The target was preprotein translocase subunit SecB, possibly only one domain of it.

Target sequence: MELNKQILQTFVREAHVRDFESHSEEPTVMHRIDYEKSQEDPHLFEFKLTFMFGHFGTQVDGVIESTLLIQADSEIDILQEIKANEIMFALPLYAKASALVTKLSEDRGQFPIIVPIEIWLEQ

The working design at the outset was a 64-residue minibinder.

Starting binder sequence: ERYRGYAPNPPFESIEETIEMLKRLKEDEEASAEEDDDPDATEDIIEMFEDFIEIYEEKLKEEQ

This is the structural model for those sequences.
């Protein structure tokens, strides 16, 4: 019934920070999730998050990769569950993206930009 | 088999303004790409902007 998810590793492939010009009072958020099942271990999944965040004059964009070990207590189709809940399985990568935005923005202006995890979940 | 999901957040009031912004973001990334240590990851970022441009261009056609 339940899925057990373990993060084996997470790393940043690329991170850029640059000035961002926008007329909007709302943050600009874009992200793309890629994932695939490992050919060597059916419980290992490779996730990739490509993202852009722009707000308060600062833009951060990057690529984060993570290897997840996902196991089920029963005969659940793990890949189908991921397809149905992609963002929820990628939450660790989104948390890392939020941390990156804060880290890379902290010395560019008057305050670090805080990115609540919910910003990535809104459509 | 690889899978890809998108979760765009519309940053502007119009689809056309969103497309214009995306094209600028792509051009800026392309202009700085030549010295990157990880060109495959840089290409992923550019591709994401291209994918969103295509998505929003399709949305614009549906409104017409």

Every structure described here was computed, and so was every judgement of stronger or weaker binding; none of it was measured.

The first mutant changed aspartate 51 to serine. For the binder carrying this mutation, association with the target was predicted to be strongly disfavored relative to the working design, which stayed as it was. Asp51 sat on the binder's second helix and formed a salt bridge with the target's Arg32. Serine is neutral and shorter, and the model did not settle on a placement for it. The likely cost was the lost negative charge opposite an arginine.

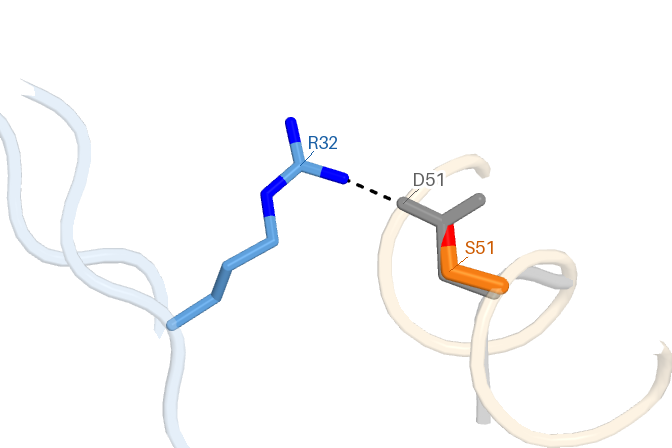
Close-up of aspartate 51 to serine beside target Arg32, with the old side chain in gray, the new one in orange and the target in blue. Here and below, any dashes link polar atoms that lie close in one sampled model; the text follows the consensus of the predictions, so the two can differ.

The next mutant changed tyrosine 3 to glutamine, which was predicted to render the binder less sticky toward the target. The tyrosine was kept. It lay on the binder's short N-terminal strand, where its backbone paired with that of target Tyr35 and its ring lay against target Tyr35, Leu79 and Lys83. Gln3 made only slight contact with target Ile33 and Asp34. Binder Arg4 also lost its salt bridge with target Asp34, and Ala7 its backbone pairing with target His31. Glutamine has no aromatic ring to cover that patch, which probably contributed, though the whole strand seemed to have shifted.

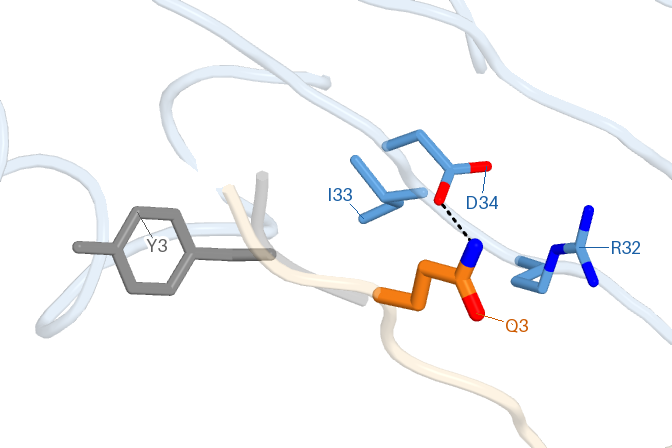
Close-up of tyrosine 3 to glutamine near target Arg32, Ile33 and Asp34, with the old binder laid onto the new pose.

Alanine 7 to serine came next. Under this mutation, interaction with the target was predicted to be favoured, by a plain margin, and Ser7 was carried forward into the working design. Residue 7 was in the loop just after the strand, with its backbone paired to that of target His31 and its side chain against the same residue. Serine kept both contacts, and its hydroxyl added a hydrogen bond to the His31 backbone. Binder Ile45 lost its contact with target Thr50. The inference is that a small polar group suited this spot because it could bond to the exposed strand backbone without needing more room.

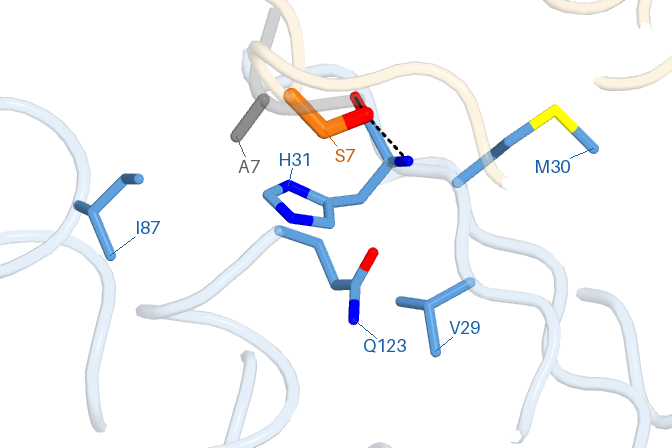
Close-up of alanine 7 to serine near target Val29, Met30, His31, Ile87 and Gln123.

Variant: glutamate 1 to tyrosine, made on the design carrying Ser7. Predicted verdict: destabilizing for binding, and the glutamate stayed. Glu1, at the very start of the chain, had only grazed target Tyr35, Glu36 and Lys37. Tyr1 paired its backbone with target Tyr35 and covered Tyr35, Leu79 and Lys83, largely displacing binder Tyr3 from that role. One tyrosine had in effect taken over from another, so little new surface was gained. The contacts alone do not show why the exchange was modelled as a loss.

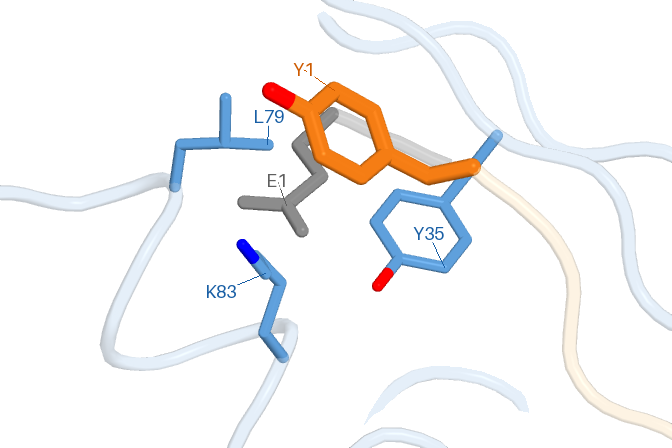
Close-up of glutamate 1 to tyrosine near target Tyr35, Leu79 and Lys83, with the old binder laid onto the new pose.

In the following mutant, alanine 41 became leucine. Association with the target was predicted to be strongly disfavored relative to the working design, and the alanine was retained. Ala41 sat in the loop leading into the second helix, against target Arg13, Glu14 and Val63. Leu41 only brushed Glu14. Elsewhere, Ser7 lost its side-chain hydrogen bond to the His31 backbone, Asp36 its hydrogen bond to target His16, and Asp38 its salt bridge with target Arg13, while Thr42 gained contact with His16. Leucine was probably too bulky for a place that a methyl group had filled.

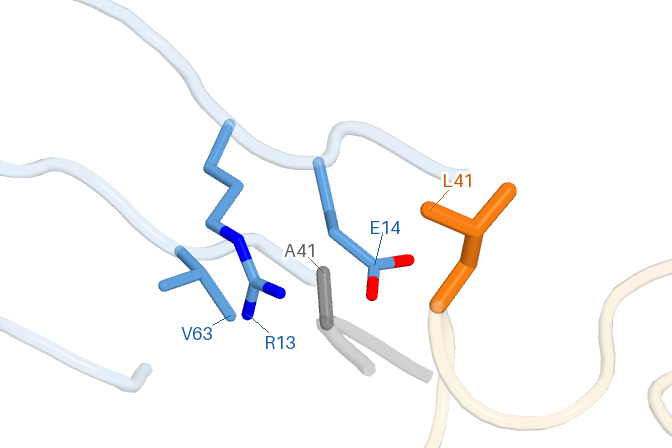
Close-up of alanine 41 to leucine near target Arg13, Glu14 and Val63.

Aspartate 44 to isoleucine was modelled as rendering the binder far less sticky toward the target, and Asp44 remained. This residue, near the start of the second helix, had formed salt bridges with target Arg32 and Lys48. Isoleucine could not replace them, and its predicted position was too uncertain to read contacts from. Putting a greasy, uncharged side chain between two positive ones was the probable fault.

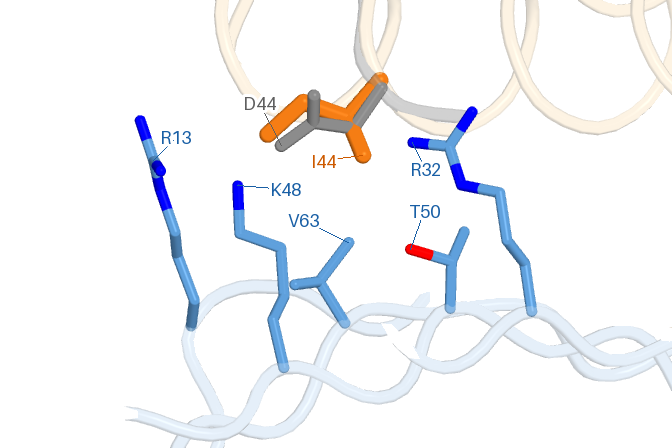
Close-up of aspartate 44 to isoleucine near target Arg13, Arg32, Lys48, Thr50 and Val63.

With arginine 4 changed to leucine, interaction with the target was predicted to be disfavoured, and the arginine was kept. Arg4, on the N-terminal strand, had bridged to target Asp34 while also lying against target Arg32, a neighbor of like charge. Leu4 still touched Arg32 but had nothing to offer Asp34. The N-terminus also rearranged: Glu1 took up the backbone pairing with target Tyr35, and Tyr3 lost that pairing along with its contacts to Tyr35 and Leu79. The missing charge partner for Asp34 was a plausible cause, but it could not be separated from the shift.

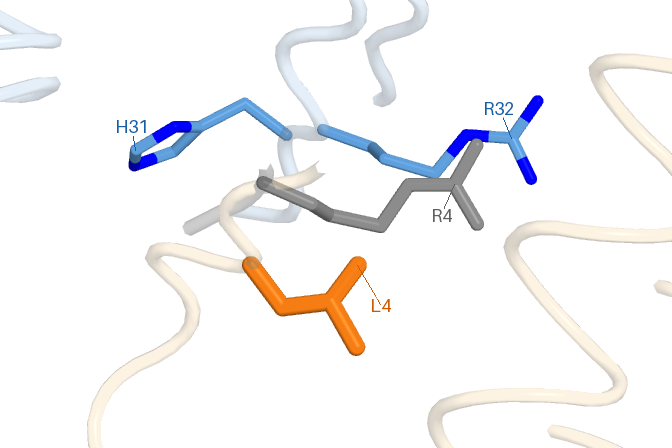
Close-up of arginine 4 to leucine near target His31 and Arg32, with the old binder laid onto the new pose.

Variant: phenylalanine 52 to tyrosine. Predicted verdict: destabilizing for binding, so phenylalanine stayed in the working design. Phe52, on the second helix, lay against target Met30. Tyr52 did too, and its hydroxyl added a hydrogen bond to the backbone of target His31. Over the same stretch, however, Ser7 lost both of its hydrogen bonds with His31, and binder Pro8 lost its contact with target Gln123. The new bond may simply have come at the expense of the older ones, a reminder that an added hydrogen bond is not always a net gain.

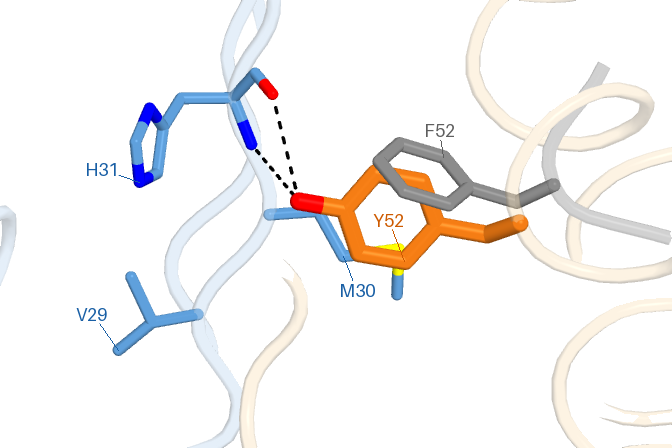
Close-up of phenylalanine 52 to tyrosine near target Val29, Met30 and His31.

For the binder carrying arginine 2 to tyrosine, association with the target was expected to be weaker than for the working design, and Arg2 was retained. In this version of the design, the arginine, in the loop before the strand, made only light contact with target Tyr35 and Glu36. Tyr2 lay against target Asp34 instead, and Ile45 regained its contact with Thr50. The mutant therefore had more contact but less positive charge, and the loss of that charge beside acidic target residues is the likeliest reason it fell behind.

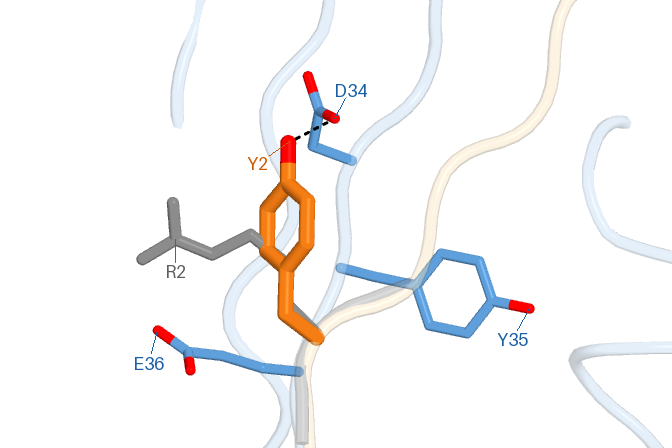
Close-up of arginine 2 to tyrosine near target Asp34, Tyr35 and Glu36.

Methionine 48 to glutamine was predicted to leave the binder much less sticky toward the target, and the methionine stayed. Met48 was central on the second helix, lying across target Met30, His31, Arg32, Thr50 and Phe51. Gln48 was similar in length, but the model found no dependable position for it. Since size was nearly matched, the polar amide in a largely greasy setting was the probable problem.

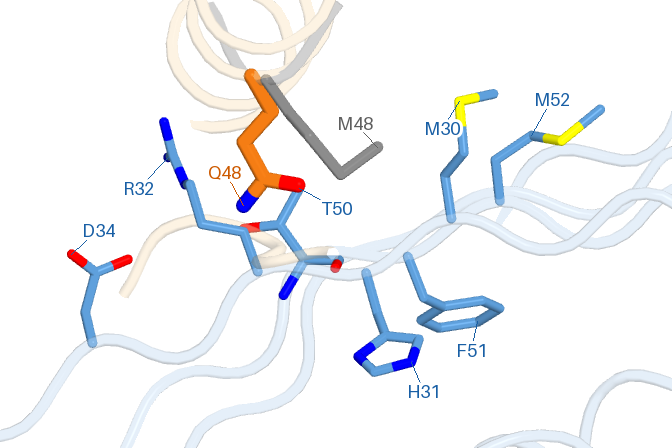
Close-up of methionine 48 to glutamine near target Met30, His31, Arg32, Asp34, Thr50, Phe51 and Met52, with the mutant laid onto the earlier design's pose.

Position 52 came up again, this time as phenylalanine to histidine. Under this mutation, interaction with the target was predicted to be strongly disfavoured, a larger drop than tyrosine had given there, and Phe52 remained. His52 still lay against target Met30, and binder Glu47 gained contact with target Arg32, so the contact pattern does not explain the size of the loss. One reading that fits both replacements is that this place beside a methionine favored a purely nonpolar ring.

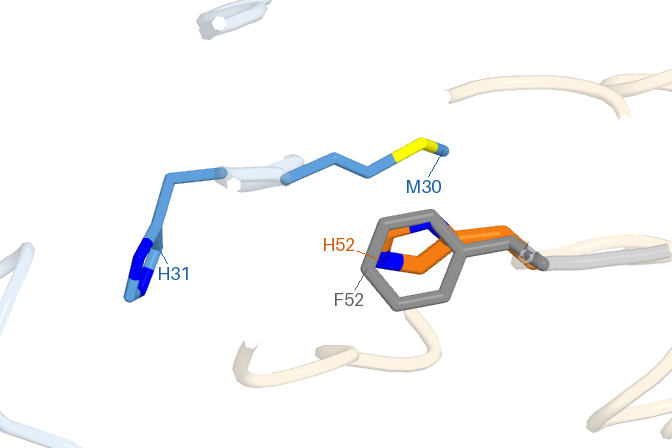
Close-up of phenylalanine 52 to histidine near target Met30 and His31.

Variant: phenylalanine 49 to serine. Predicted verdict: destabilizing for binding, with Phe49 kept. On the second helix, Phe49 had filled the space against target Met30 and Met52. Ser49 held no lasting contact with the target. Neighbors partly adjusted: binder Met21 moved from Thr28 to Met52, Leu25 reached Asp61, and Asp28 formed a salt bridge with target Arg18. Asp36 lost its hydrogen bond to His16, and Ala41 its contact with Arg13. The adjustments apparently did not make up for the missing hydrophobic bulk.

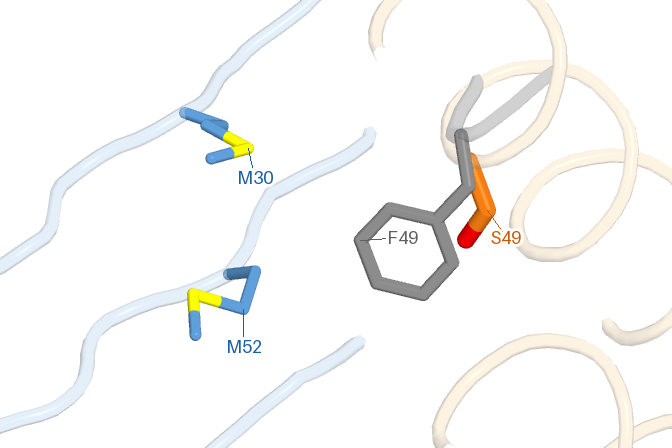
Close-up of phenylalanine 49 to serine near target Met30 and Met52.

In the next mutant, isoleucine 45 became methionine. Association with the target was predicted to be strongly disfavored relative to the working design, and the isoleucine stayed. Ile45, near the start of the second helix, lay against target Asp61, Gly62 and Val63. Met45 kept all of these and added Thr50, and the backbone of Thr42 gained a hydrogen bond to target Glu14. Against that, Ser7 lost every listed contact with His31. The longer side chain may have nudged the binder out of register there, though this is only an inference.

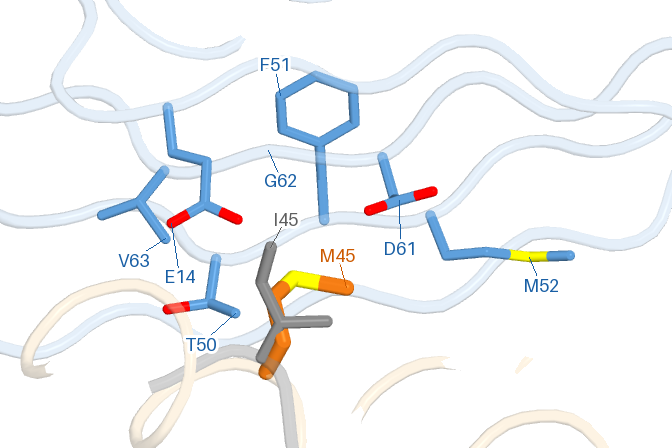
Close-up of isoleucine 45 to methionine near target Glu14, Thr50, Phe51, Met52, Asp61, Gly62 and Val63.

Isoleucine 45 to alanine was likewise modelled as making the binder far less sticky toward the target, and Ile45 was retained. The starting point was the same contact with Asp61, Gly62 and Val63. Alanine kept the nonpolar character but little of the size, and its placement was not predicted with confidence. Loss of bulk was the likely reason here; together with the methionine result, it suggested that this position was sensitive to size in both directions.

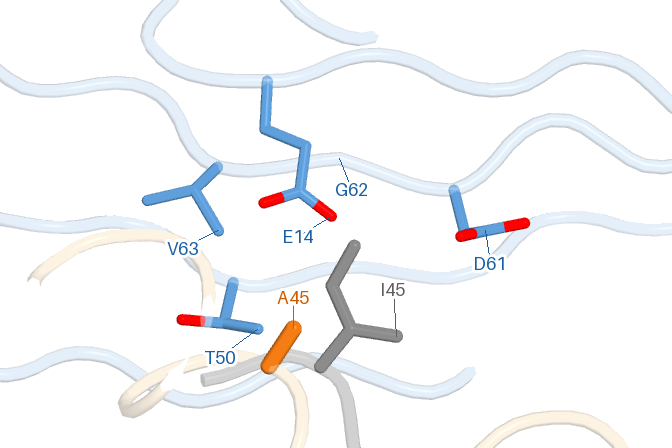
Close-up of isoleucine 45 to alanine near target Glu14, Thr50, Asp61, Gly62 and Val63.

With phenylalanine 49 changed to isoleucine, interaction with the target was predicted to be disfavoured, and the phenylalanine was kept. Ile49 was hydrophobic, unlike the earlier serine, yet it only skimmed target Met30 and no longer reached Met52. Ile45 picked up contact with Thr50. Being greasy was evidently not enough in the model; the broader reach of an aromatic ring probably mattered as well.

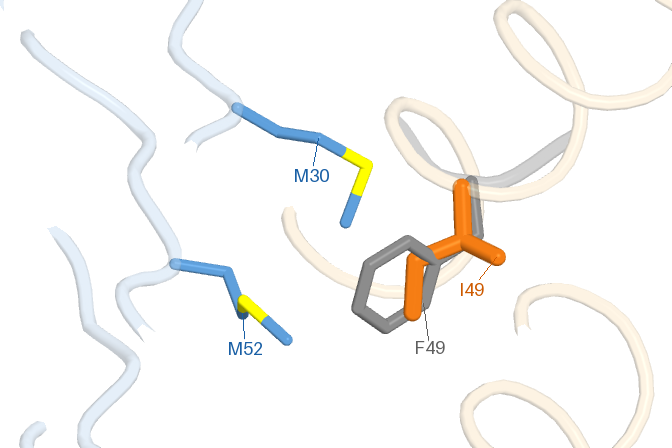
Close-up of phenylalanine 49 to isoleucine near target Met30 and Met52.

Variant: aspartate 36 to threonine. Predicted verdict: neutral for binding, and the aspartate stayed. Asp36, in the loop between the helices, had a hydrogen bond to target His16 but also lay close to target Glu14, which has the same charge. Thr36 gave up the bond and only lightly touched Glu14. Losing a helpful contact and an unfavorable one together may have roughly evened out.

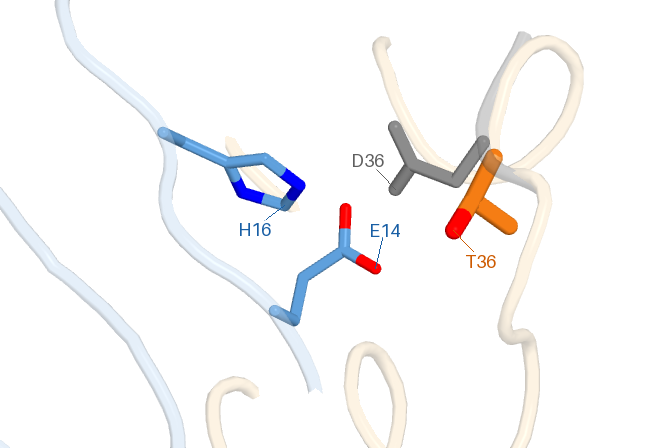
Close-up of aspartate 36 to threonine near target Glu14 and His16.

For the binder carrying threonine 42 to histidine, association with the target was predicted to be favored over the working design, by a plain margin, and His42 was carried forward alongside Ser7. Thr42, in the loop just before the second helix, had barely met target Glu14 and His16. His42 lay against His16, and its backbone formed a hydrogen bond to Glu14. There were costs: Glu29 and Asp36 lost their hydrogen bonds to His16, and Asp44 came close to the like-charged Glu14. The larger, aromatic side chain probably helped by covering His16.

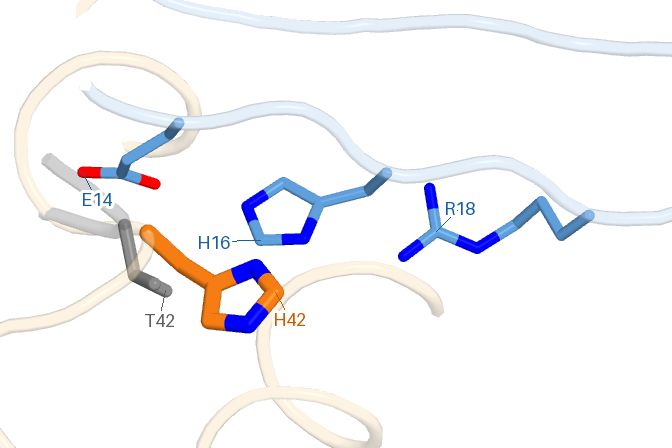
Close-up of threonine 42 to histidine near target Glu14, His16 and Arg18.

Arginine 2 to lysine, made on the design carrying both Ser7 and His42, was predicted to leave the binder no more or less sticky toward the target, and the arginine stayed. In this design Arg2 lay against target Glu36 and bridged to it, with target Lys48 nearby. Lys2 kept the contact but not the listed salt bridge, and the backbone of Asp44 lost its hydrogen bond to Arg32. The retained positive charge probably explains why this change was tolerated when tyrosine was not.

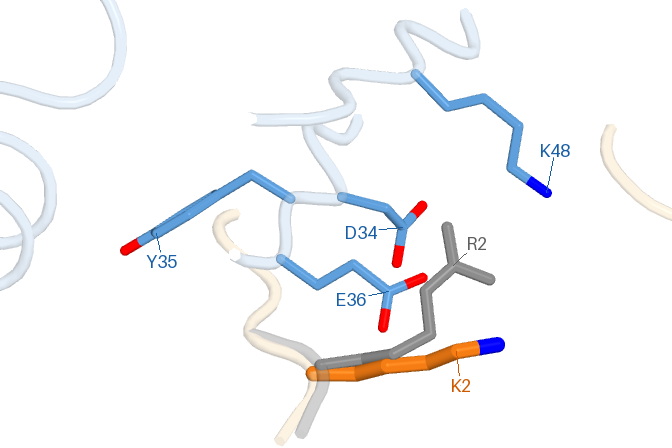
Close-up of arginine 2 to lysine near target Asp34, Tyr35, Glu36 and Lys48.

Under phenylalanine 12 to leucine, interaction with the target was predicted to be disfavoured, and the phenylalanine was retained. Phe12, in the loop before the first helix, had only grazed target Ser24, and Leu12 kept no steady contact at all. The backbone of Asp44 again lost its hydrogen bond to Arg32. Such slight changes do not account for the result.

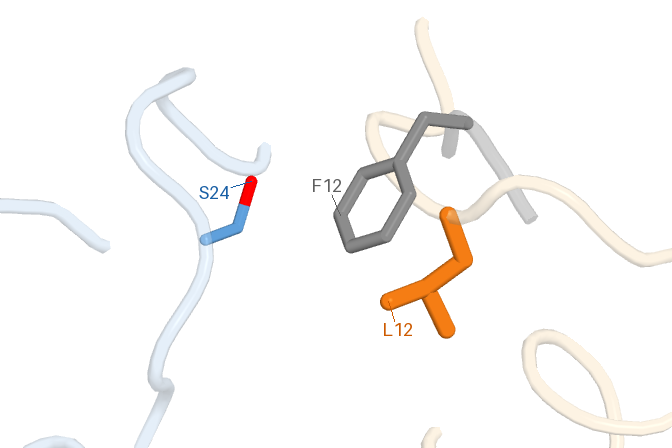
Close-up of phenylalanine 12 to leucine near target Ser24.

The best design overall was therefore the starting binder with serine at 7 and histidine at 42. Its binding was predicted to be far better than that of the starting design.

Final binder sequence: ERYRGYSPNPPFESIEETIEMLKRLKEDEEASAEEDDDPDAHEDIIEMFEDFIEIYEEKLKEEQ

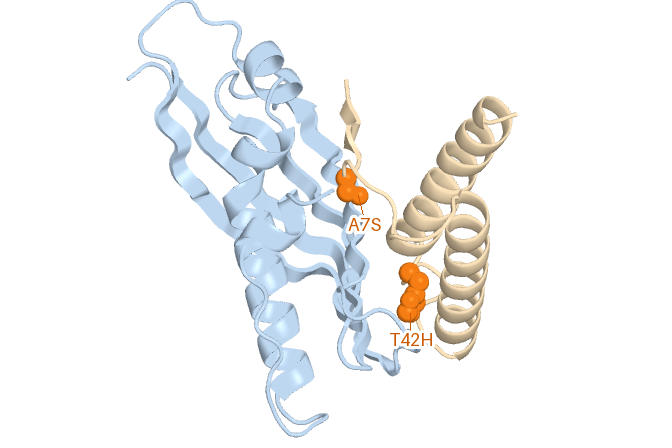
The whole final complex, with the target in pale blue, the binder in pale orange and the side chains that differ from the start, at 7 and 42, as orange spheres.

Taken together, the predictions favored a binder that met SecB with a greasy core, a ring of matched charges and an N-terminal strand paired to the target's edge. The core came from the second helix. Position 49 favored phenylalanine over serine or isoleucine against Met30 and Met52, and position 52 favored phenylalanine over tyrosine or histidine beside Met30. Position 48 favored methionine over glutamine, and position 45 favored isoleucine over either a longer or a smaller nonpolar side chain.

Around that core, the target's Arg32 and Lys48 called for negative charge, supplied by Asp44 and Asp51; neutral replacements at both were predicted to be very costly. Position 2 called for positive charge near Glu36, with lysine serving about as well as arginine. Arg4 appeared to play a similar part opposite Asp34, and Tyr3 to cover Tyr35, Leu79 and Lys83, but the strand shifted when either was changed, so those lessons are less certain.

In the loops, the predictions favored a small polar serine at 7, able to bond to the His31 backbone, and a histidine at 42 against His16. Alanine at 41 was best left small, while position 36 tolerated a neutral residue. The main things to avoid were polar groups in the methionine-lined core, uncharged residues facing Arg32, extra bulk at 41, and changes that disturbed the N-terminal strand or the contacts of Ser7 with His31.